Designing a minibinder against TcmP

The target is the three-Cys-motif partner protein TcmP from Brevibacterium, or possibly one domain of it.

Target sequence: MTANDAFFKQRKPVAVFKHKLLVDYLTAWATKLSVYSNGAVAFLDGYAGTGRYEDGTPGSPLVAMNAAQALRDQQSPKVLRNFFVESDPKYFKELKKNVLSHPLGQTARLYPG

Starting minibinder, 76 residues: DPDDRDTVHVLVVVSRSHDPRLVERPVRSVERYLRRDASRVRIHFVVLDDDDGGGVRVVTRARSSADRRLRRLLFQ

Structure prediction before any mutation:
């Protein structure tokens, strides 16, 4: 990074933590809790946002969709059902677009709040 | 958990600053969508404290040993 970014600061520690939780733990959590033959698990993101950060990288909803894909691709496939809530109509429109573009997007449930 | 094989576990992430009523209907819809009665659904809430100081606190509502394992994976 070449710029002096004193005013560029990460003031969203909750968003960073939510993202890290999902990246690091969601698949492991789902695998452990679905070890039984009828073990479907679910994830509900109560404040999903648009699904992407401003730089285009996956936000929490798309991380969760990627986790669902990874679980389906395991040697013993697991099912993760994703539910996303976003009450801002502008963000919800973008969320829907981003989620439905995912290969498993039709398996997700989207709620405007 | 081997003693509750027909139970679906749901991880719910919310923020303390979020209106909890916005998730009530979706949570009930999860039960209907998974075609389980409420006694066969175990909900694990992760509530994030998003004050401007950067603190993050996780609160889970434990009903099973799975909640204790989730806490060990996430926090002390």
């Amino acid at each position: 990074m070449t710029a002096n970014d004193a005013f560029f600061k990460q003031r969203k520690p909750v968003a960073v933590f939510k993202h890290k939780l999902l990246v690091d733990y969601l698949t492991a959590w789902a695998t452990k809790l679905s070890v039984y033959s009828n073990g479907a698990v679910a994830f509900l993101d109560g404040y999903a946002g648009t699904g992407r950060y401003e730089d285009g990288t996956p936000g929490s909803p798309l991380v969760a969709m990627n986790a669902a894909q990874a679980l389906r691709d395991q040697q013993s496939p697991k099912v993760l059902r994703n539910f996303f809530v976003e009450s801002d109509p502008k963000y919800f429109k973008e969320l829907k677009k981003n989620v439905l573009s995912h290969p498993l997007g039709q398996t997700a449930r989207l709620y405007p709040g | 958990d081997p003693d509750d094989r027909d139970t679906v576990h749901v991880l719910v992430v919310v923020s303390r600053s979020h209106d909890p009523r916005l998730v009530e209907r979706p949570v009930r819809s999860v039960e209907r969508y998974l075609r389980r009665d409420a006694s066969r659904v175990r909900i694990h809430f992760v509530v994030l404290d998003d004050d401007d100081g950067g603190g993050v606190r996780v609160v889970t509502r434990a009903r099973s040993s799975a909640d204790r394992r989730l806490r060990r994976l996430l926090f002390q």

The binder's first strand pairs with a target strand, with H9, L11 and V13 making backbone hydrogen bonds to target A42, L44 and G46. On one side, its first helix lies across target R81, F83, V85 and Y111. On the other, its second strand and second helix meet a helical surface bearing target V14, F17, L21, Y25 and W29.

All structures and binding effects here, however plausible, are predictions rather than measurements. Each mutant is made from and compared with the parent sequence, meaning the best binder design so far.

1. Problem: Loop residue P2 has no steady target contact, R5 grazes target Y36 and N38, and L70 in the second helix rests on target W29. What does P2L+R5I+L70M do? Solution: It is predicted to diminish binding greatly. L2 remains unengaged, I5 skims target S37, N38 and A40, and M70 only brushes target Y25 and W29. Hydrophobic residues may suit this polar loop poorly, but the three effects cannot be separated here.

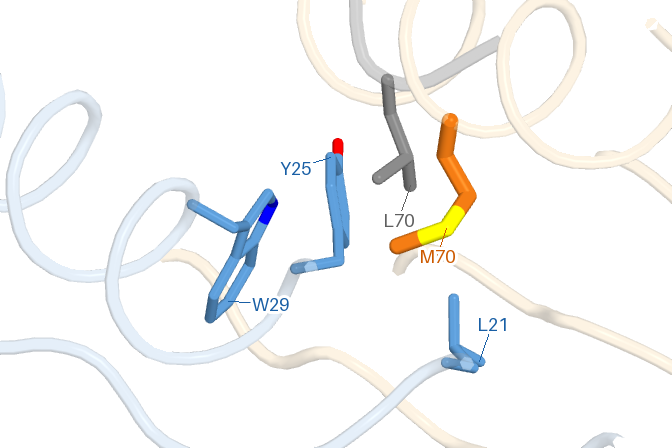
L70M beside target L21, Y25 and W29, with the old side chain gray, the new one orange and target residues blue. Here and below, any dashes link polar atoms that lie close in one sampled model; the text goes by what most predictions agree on, which may be fewer bonds.

2. Problem: D37, in the first helix, makes no lasting contact with the target. How does D37E fare? Solution: It is predicted to improve binding and becomes the parent sequence. E37 forms a salt bridge with target R81, probably because the extra methylene brings its carboxylate within reach. Elsewhere, binder R5 gains a backbone hydrogen bond with target Y36, while binder S29 loosens from target Y111.

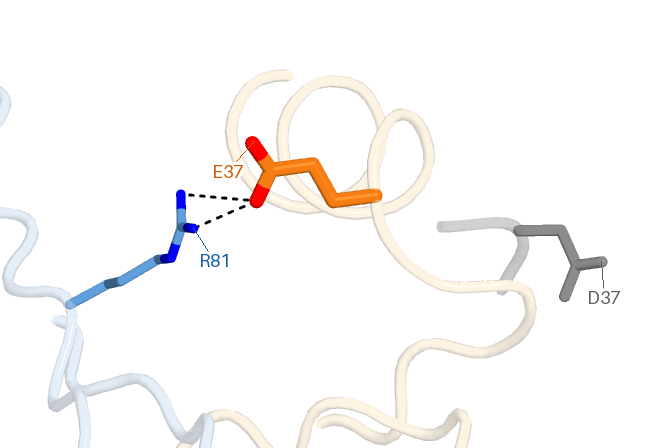
D37E and target R81, with the old binder laid onto the new pose.

3. Problem: L11, in the first strand, lies against target W29 and F43, while L70 now has no steady partner. What follows from L11I+L70M? Solution: The pair is predicted to be deleterious. I11 keeps its backbone bonds but trades target F43 for L26, and M70 stays unengaged. The binder shifts, and its V13 loses the hydrogen bond to target G46. Isoleucine's branch near the backbone may fit this site less well.

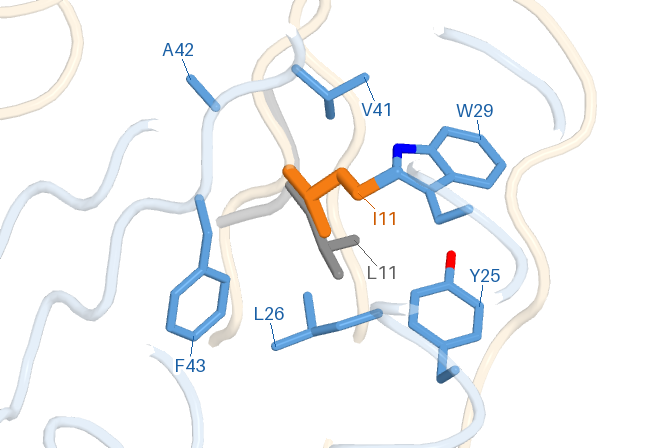
L11I among target Y25, L26, W29 and F43.

4. Problem: Loop residue D6 has no steady contact, loop residue H18 leans on target Y47, and V30 in the first helix nestles among target L44, F83 and Y111. What is the effect of D6Y+H18L+V30F? Solution: This mutant is predicted to impair binding severely. It cannot be placed reliably on the target, so its contacts are unknown. Crowding by phenylalanine at position 30 is one possible cause.

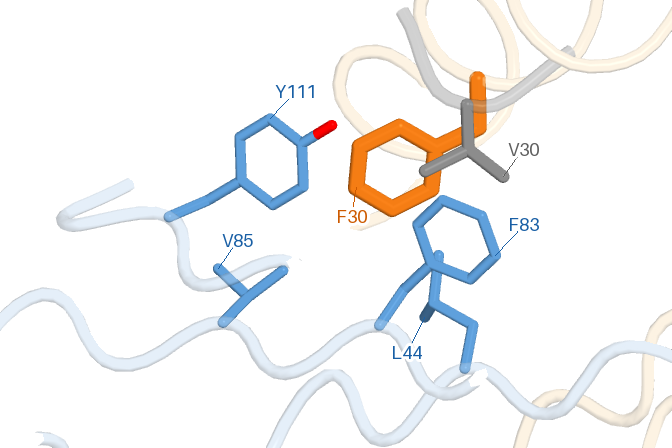
V30F with target L44, F83, V85 and Y111.

5. Problem: L11 contacts target W29 and F43; in the second helix, R69 has no regular partner and L74 meets target L21. How does L11A+R69Y+L74W compare? Solution: It is predicted to diminish binding. A11 retains target W29 but loses F43, and neither new aromatic ring finds a steady contact. Despite some new packing elsewhere, binder V13 again loses its bond to target G46. Both replacements of L11 share these losses, suggesting that leucine helps seat the strand, though neither is tested alone.

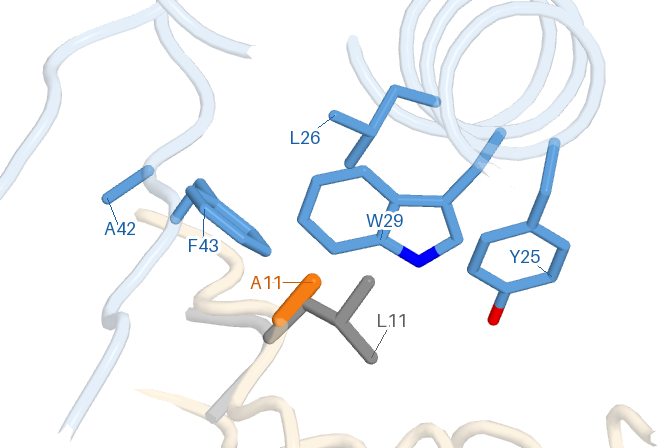
L11A near target Y25, L26, W29 and F43.

6. Problem: Loop residue D4 brushes target Y36 and S37. In the first helix, S29 grazes target Y111, and V30 contacts target L44, F83 and Y111. What happens with D4N+S29Y+V30L? Solution: The combination is predicted to be strongly deleterious. Y29 lies against target R109 and Y111 and hydrogen-bonds to the former, but L30 loses target Y111 and N4 disengages. Binder R5 also loses its backbone bond with target Y36. The larger helix residues may disturb the fit despite the added contacts.

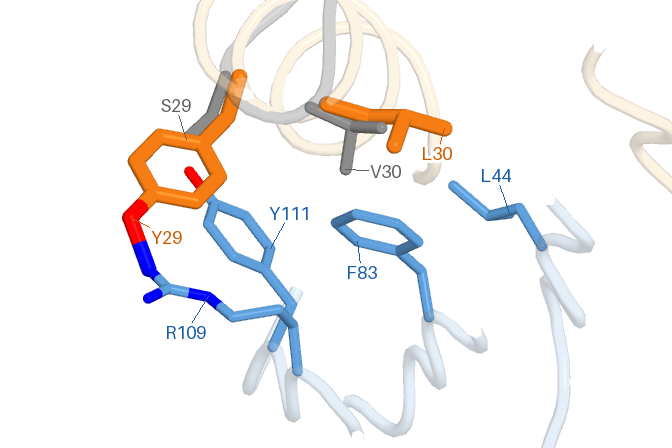
S29Y+V30L with target L44, F83, R109 and Y111.

7. Problem: V30 sits among target L44, F83 and Y111. What does V30I do alone? Solution: It is predicted to impair binding. I30 touches the same three residues, so the contacts offer no explanation. A site too snug for one more carbon would fit this result and those of the phenylalanine and leucine mutants.

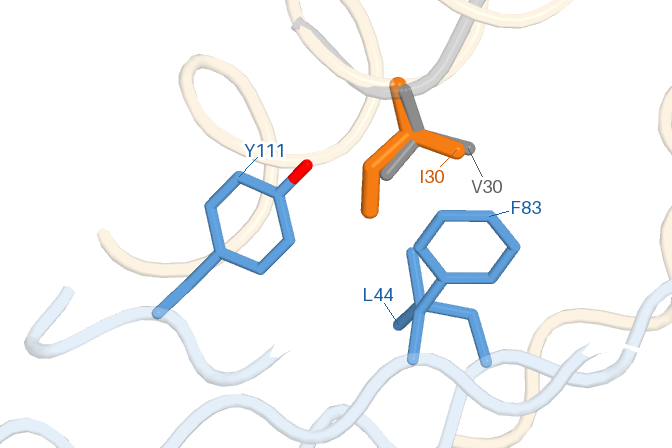
V30I beside target L44, F83 and Y111.

8. Problem: V30 occupies that same site, while in the loops D4 lightly touches target Y36 and S37 and G54 skims target F17. What comes of D4M+V30Y+G54M? Solution: These changes are predicted to diminish binding sharply. Y30 contacts target A42, L44 and F83 and hydrogen-bonds to the backbone of target R81, but binder L34 loses target F83. M4 only grazes target S37, and M54 has no steady partner. Excess bulk at position 30 is again a plausible contributor.

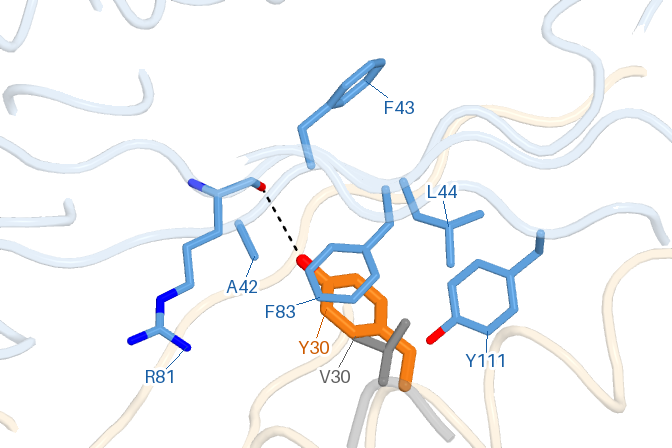
V30Y with target A42, L44, R81, F83 and Y111.

9. Problem: S15 in the first strand and H18 in the following loop both rest on target Y47, while V46 in the second strand has no steady contact. How does S15R+H18Q+V46I fare? Solution: It is predicted to boost binding, and all three changes join D37E in the parent sequence. R15 contacts target V14 and Y47, Q18 hydrogen-bonds to the backbone of target G46, and I46 reaches target L21. Binder V27 also picks up target L44, although binder R5 loses its backbone bond with target Y36. Any of the additions could contribute.

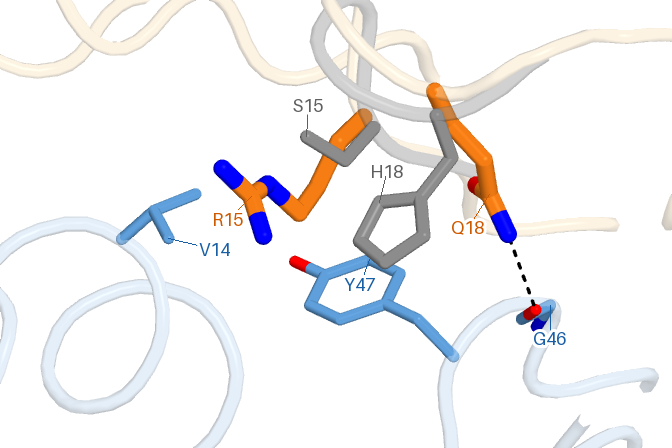
S15R+H18Q near target V14, G46 and Y47.

10. Problem: G55 lies in a loop with no lasting target contact. What is expected of G55A? Solution: The change is predicted to be neutral and is not kept. A55 is equally unengaged, so its methyl group probably adds nothing to the interface. Binder R5 gains a backbone bond with target N38, without evident benefit.

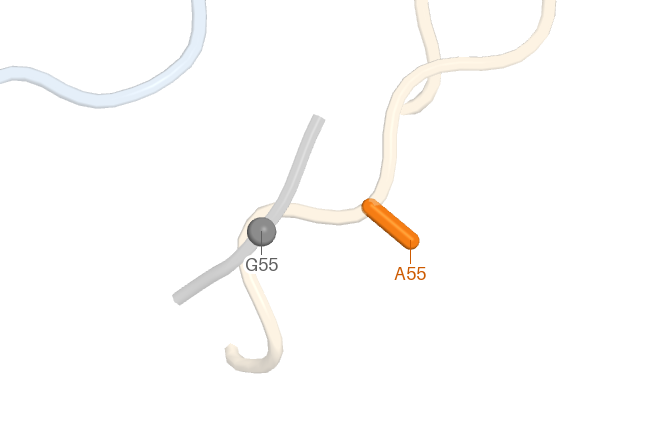
G55A, with no target residue close enough to be drawn.

11. Problem: L22, in the first helix, lies against target S87. What does L22H do? Solution: It is predicted to leave binding about the same, so the parent sequence stands. H22 keeps the packing and adds a hydrogen bond to target S87. That bond may merely replace one with water, yielding little net gain.

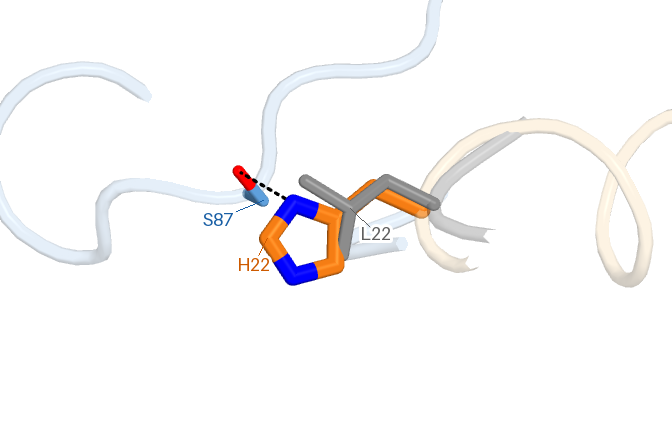
L22H beside target S87.

12. Problem: T7 in the first strand shares a backbone hydrogen bond with target Y36, Q18 bonds to target G46, and loop residue D50 touches target V14. What results from T7H+Q18F+D50F? Solution: Together they are predicted to impair binding greatly. F50 spreads across target V14, F17, K18 and L21, but H7 only brushes target S37 and F18 has no steady contact. The lost hydrogen bonds, along with packing lost at binder P26, V27 and V30, may outweigh the new ring's contribution.

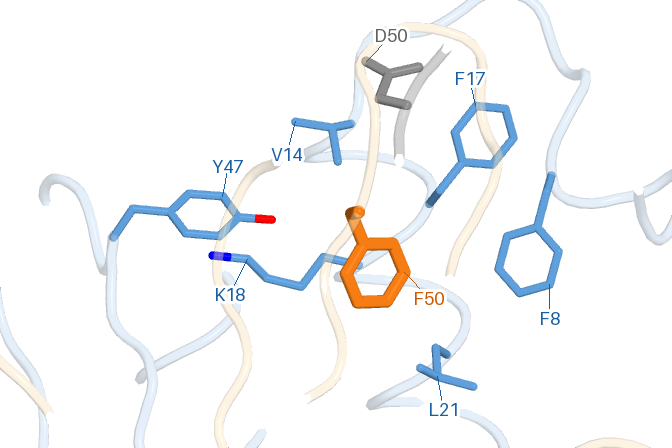
D50F with target V14, F17, K18 and L21, the old binder laid onto the new pose.

13. Problem: In the opening loop, R5 skims target Y36, S37 and N38, and D6 now makes a backbone hydrogen bond with target Y36. How does R5Y+D6E compare? Solution: The pair is predicted to be neutral and is not carried forward. Y5 grazes the same residues as the arginine, E6 keeps only a light touch on target Y36, and binder L74 loses target L21. These loop side chains may be too loosely engaged for this exchange to matter.

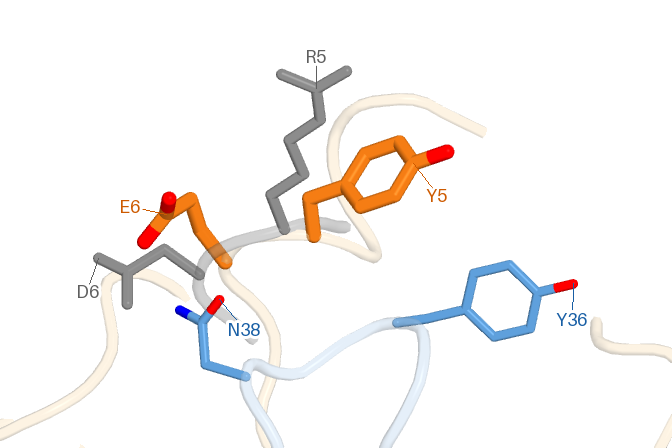
R5Y+D6E near target Y36 and N38.

14. Problem: D6 bonds through its backbone to target Y36, and L34 in the first helix rests on target F83. What happens with D6S+L34F? Solution: Predicted binding is essentially unchanged, and the parent sequence stays. S6 brushes target Y36 and S37, while F34 covers target A42, R81 and F83. Binder S29 gains a hydrogen bond to target Y111, but binder V27 and V30 lose target L44, so gains and losses may cancel.

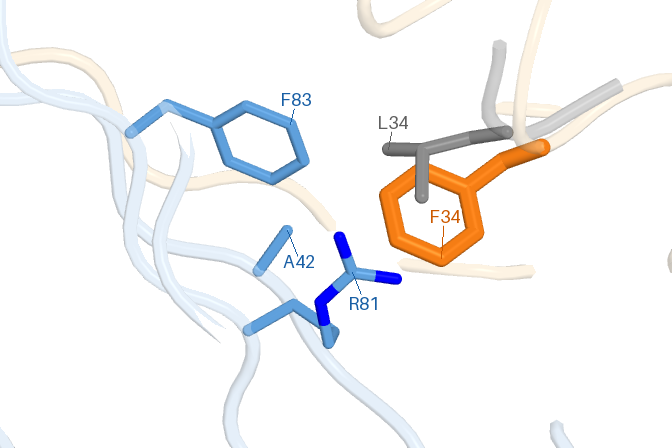
L34F with target A42, R81 and F83.

15. Problem: L74, in the second helix, contacts target L21. What is the effect of L74M? Solution: It is predicted to be neutral, and leucine is retained. M74 has no steady contact, which suggests that the packing at this position contributes little.

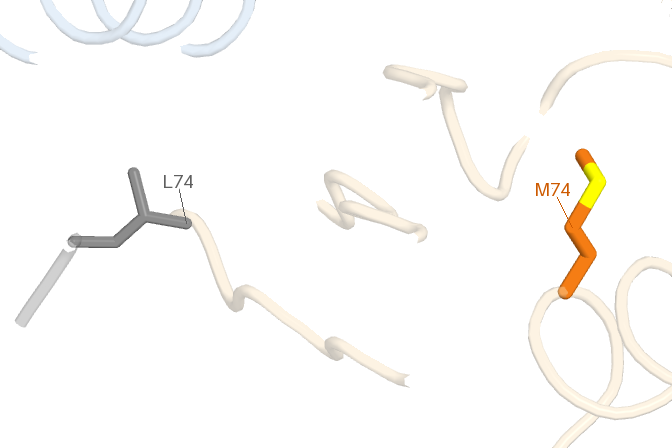
L74M, with the old binder laid onto the new pose and no target residue near enough to be drawn.

16. Problem: L70 now just grazes target W29. What does L70M do by itself? Solution: It is predicted to make no appreciable difference to binding and is not adopted. M70 settles more fully against target W29, apparently to little advantage. This points to the accompanying changes as the cause of the losses in mutants 1 and 3, although their parent sequences differ from this one.

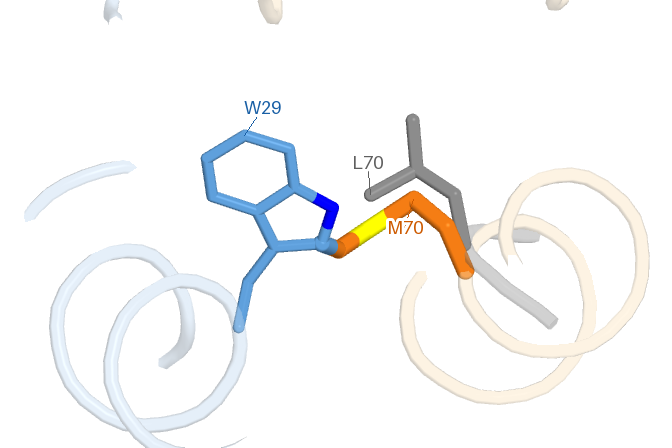
L70M beside target W29.

17. Problem: V8 in the first strand touches target S37, and Y33 in the first helix lies on target F83 and R109. How does V8S+Y33E fare? Solution: The pair is predicted to be beneficial, and both changes are kept. S8 rests against target A40 and hydrogen-bonds to its backbone, while E33 forms salt bridges with target R81 and R109. Binder R5 and T7 gain hydrogen bonds with target N38 and G39, respectively, though some hydrophobic packing is lost. Better charge matching, longer backbone pairing or both may be responsible.

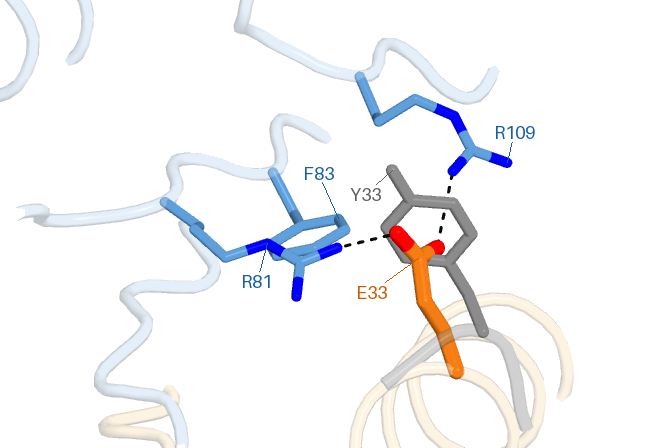
Y33E with target R81, F83 and R109.

The best design overall is mutant 17, which carries V8S+S15R+H18Q+Y33E+D37E+V46I. Its interface is modelled with confidence, and the changes together are predicted to improve binding greatly over the start.

Final sequence: DPDDRDTSHVLVVVRRSQDPRLVERPVRSVERELRREASRVRIHFIVLDDDDGGGVRVVTRARSSADRRLRRLLFQ

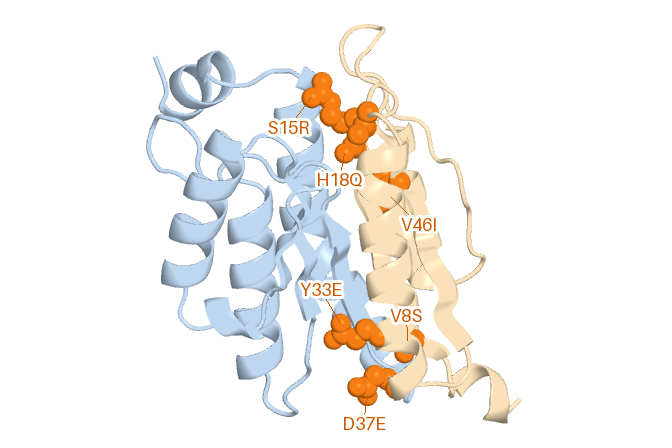
The whole final complex, with the target pale blue, the binder pale orange and side chains that differ from the start as orange spheres.

The predictions favor a binder whose first strand pairs with the target backbone from G39 to G46. Binder H9, L11 and V13 form the center of that pairing, and leucine appears to suit position 11, against target W29 and F43, better than isoleucine or alanine. On the second strand, hydrophobic I46 and L48 cover target V14, F17 and L21.

Along the first helix, the predictions favor a compact valine at position 30 and glutamates facing target R81 and R109. The predicted benefit of E37 is shown by a single change. E33 arrives together with the small hydrogen-bonding S8, and R15, Q18 and I46 arrive as a group, so these are supported only in combination.

The predictions argue against enlarging V30 and, less directly, against replacing L11 or putting a hydrophobic residue at position 18. Single changes at binder positions 22, 55, 70 and 74 bring no expected gain. Nor does any mutant that adds phenylalanine, tyrosine or tryptophan, even when the ring makes new contacts, so preserving the close fit and supplying well-placed polar partners looks more promising than adding aromatic bulk.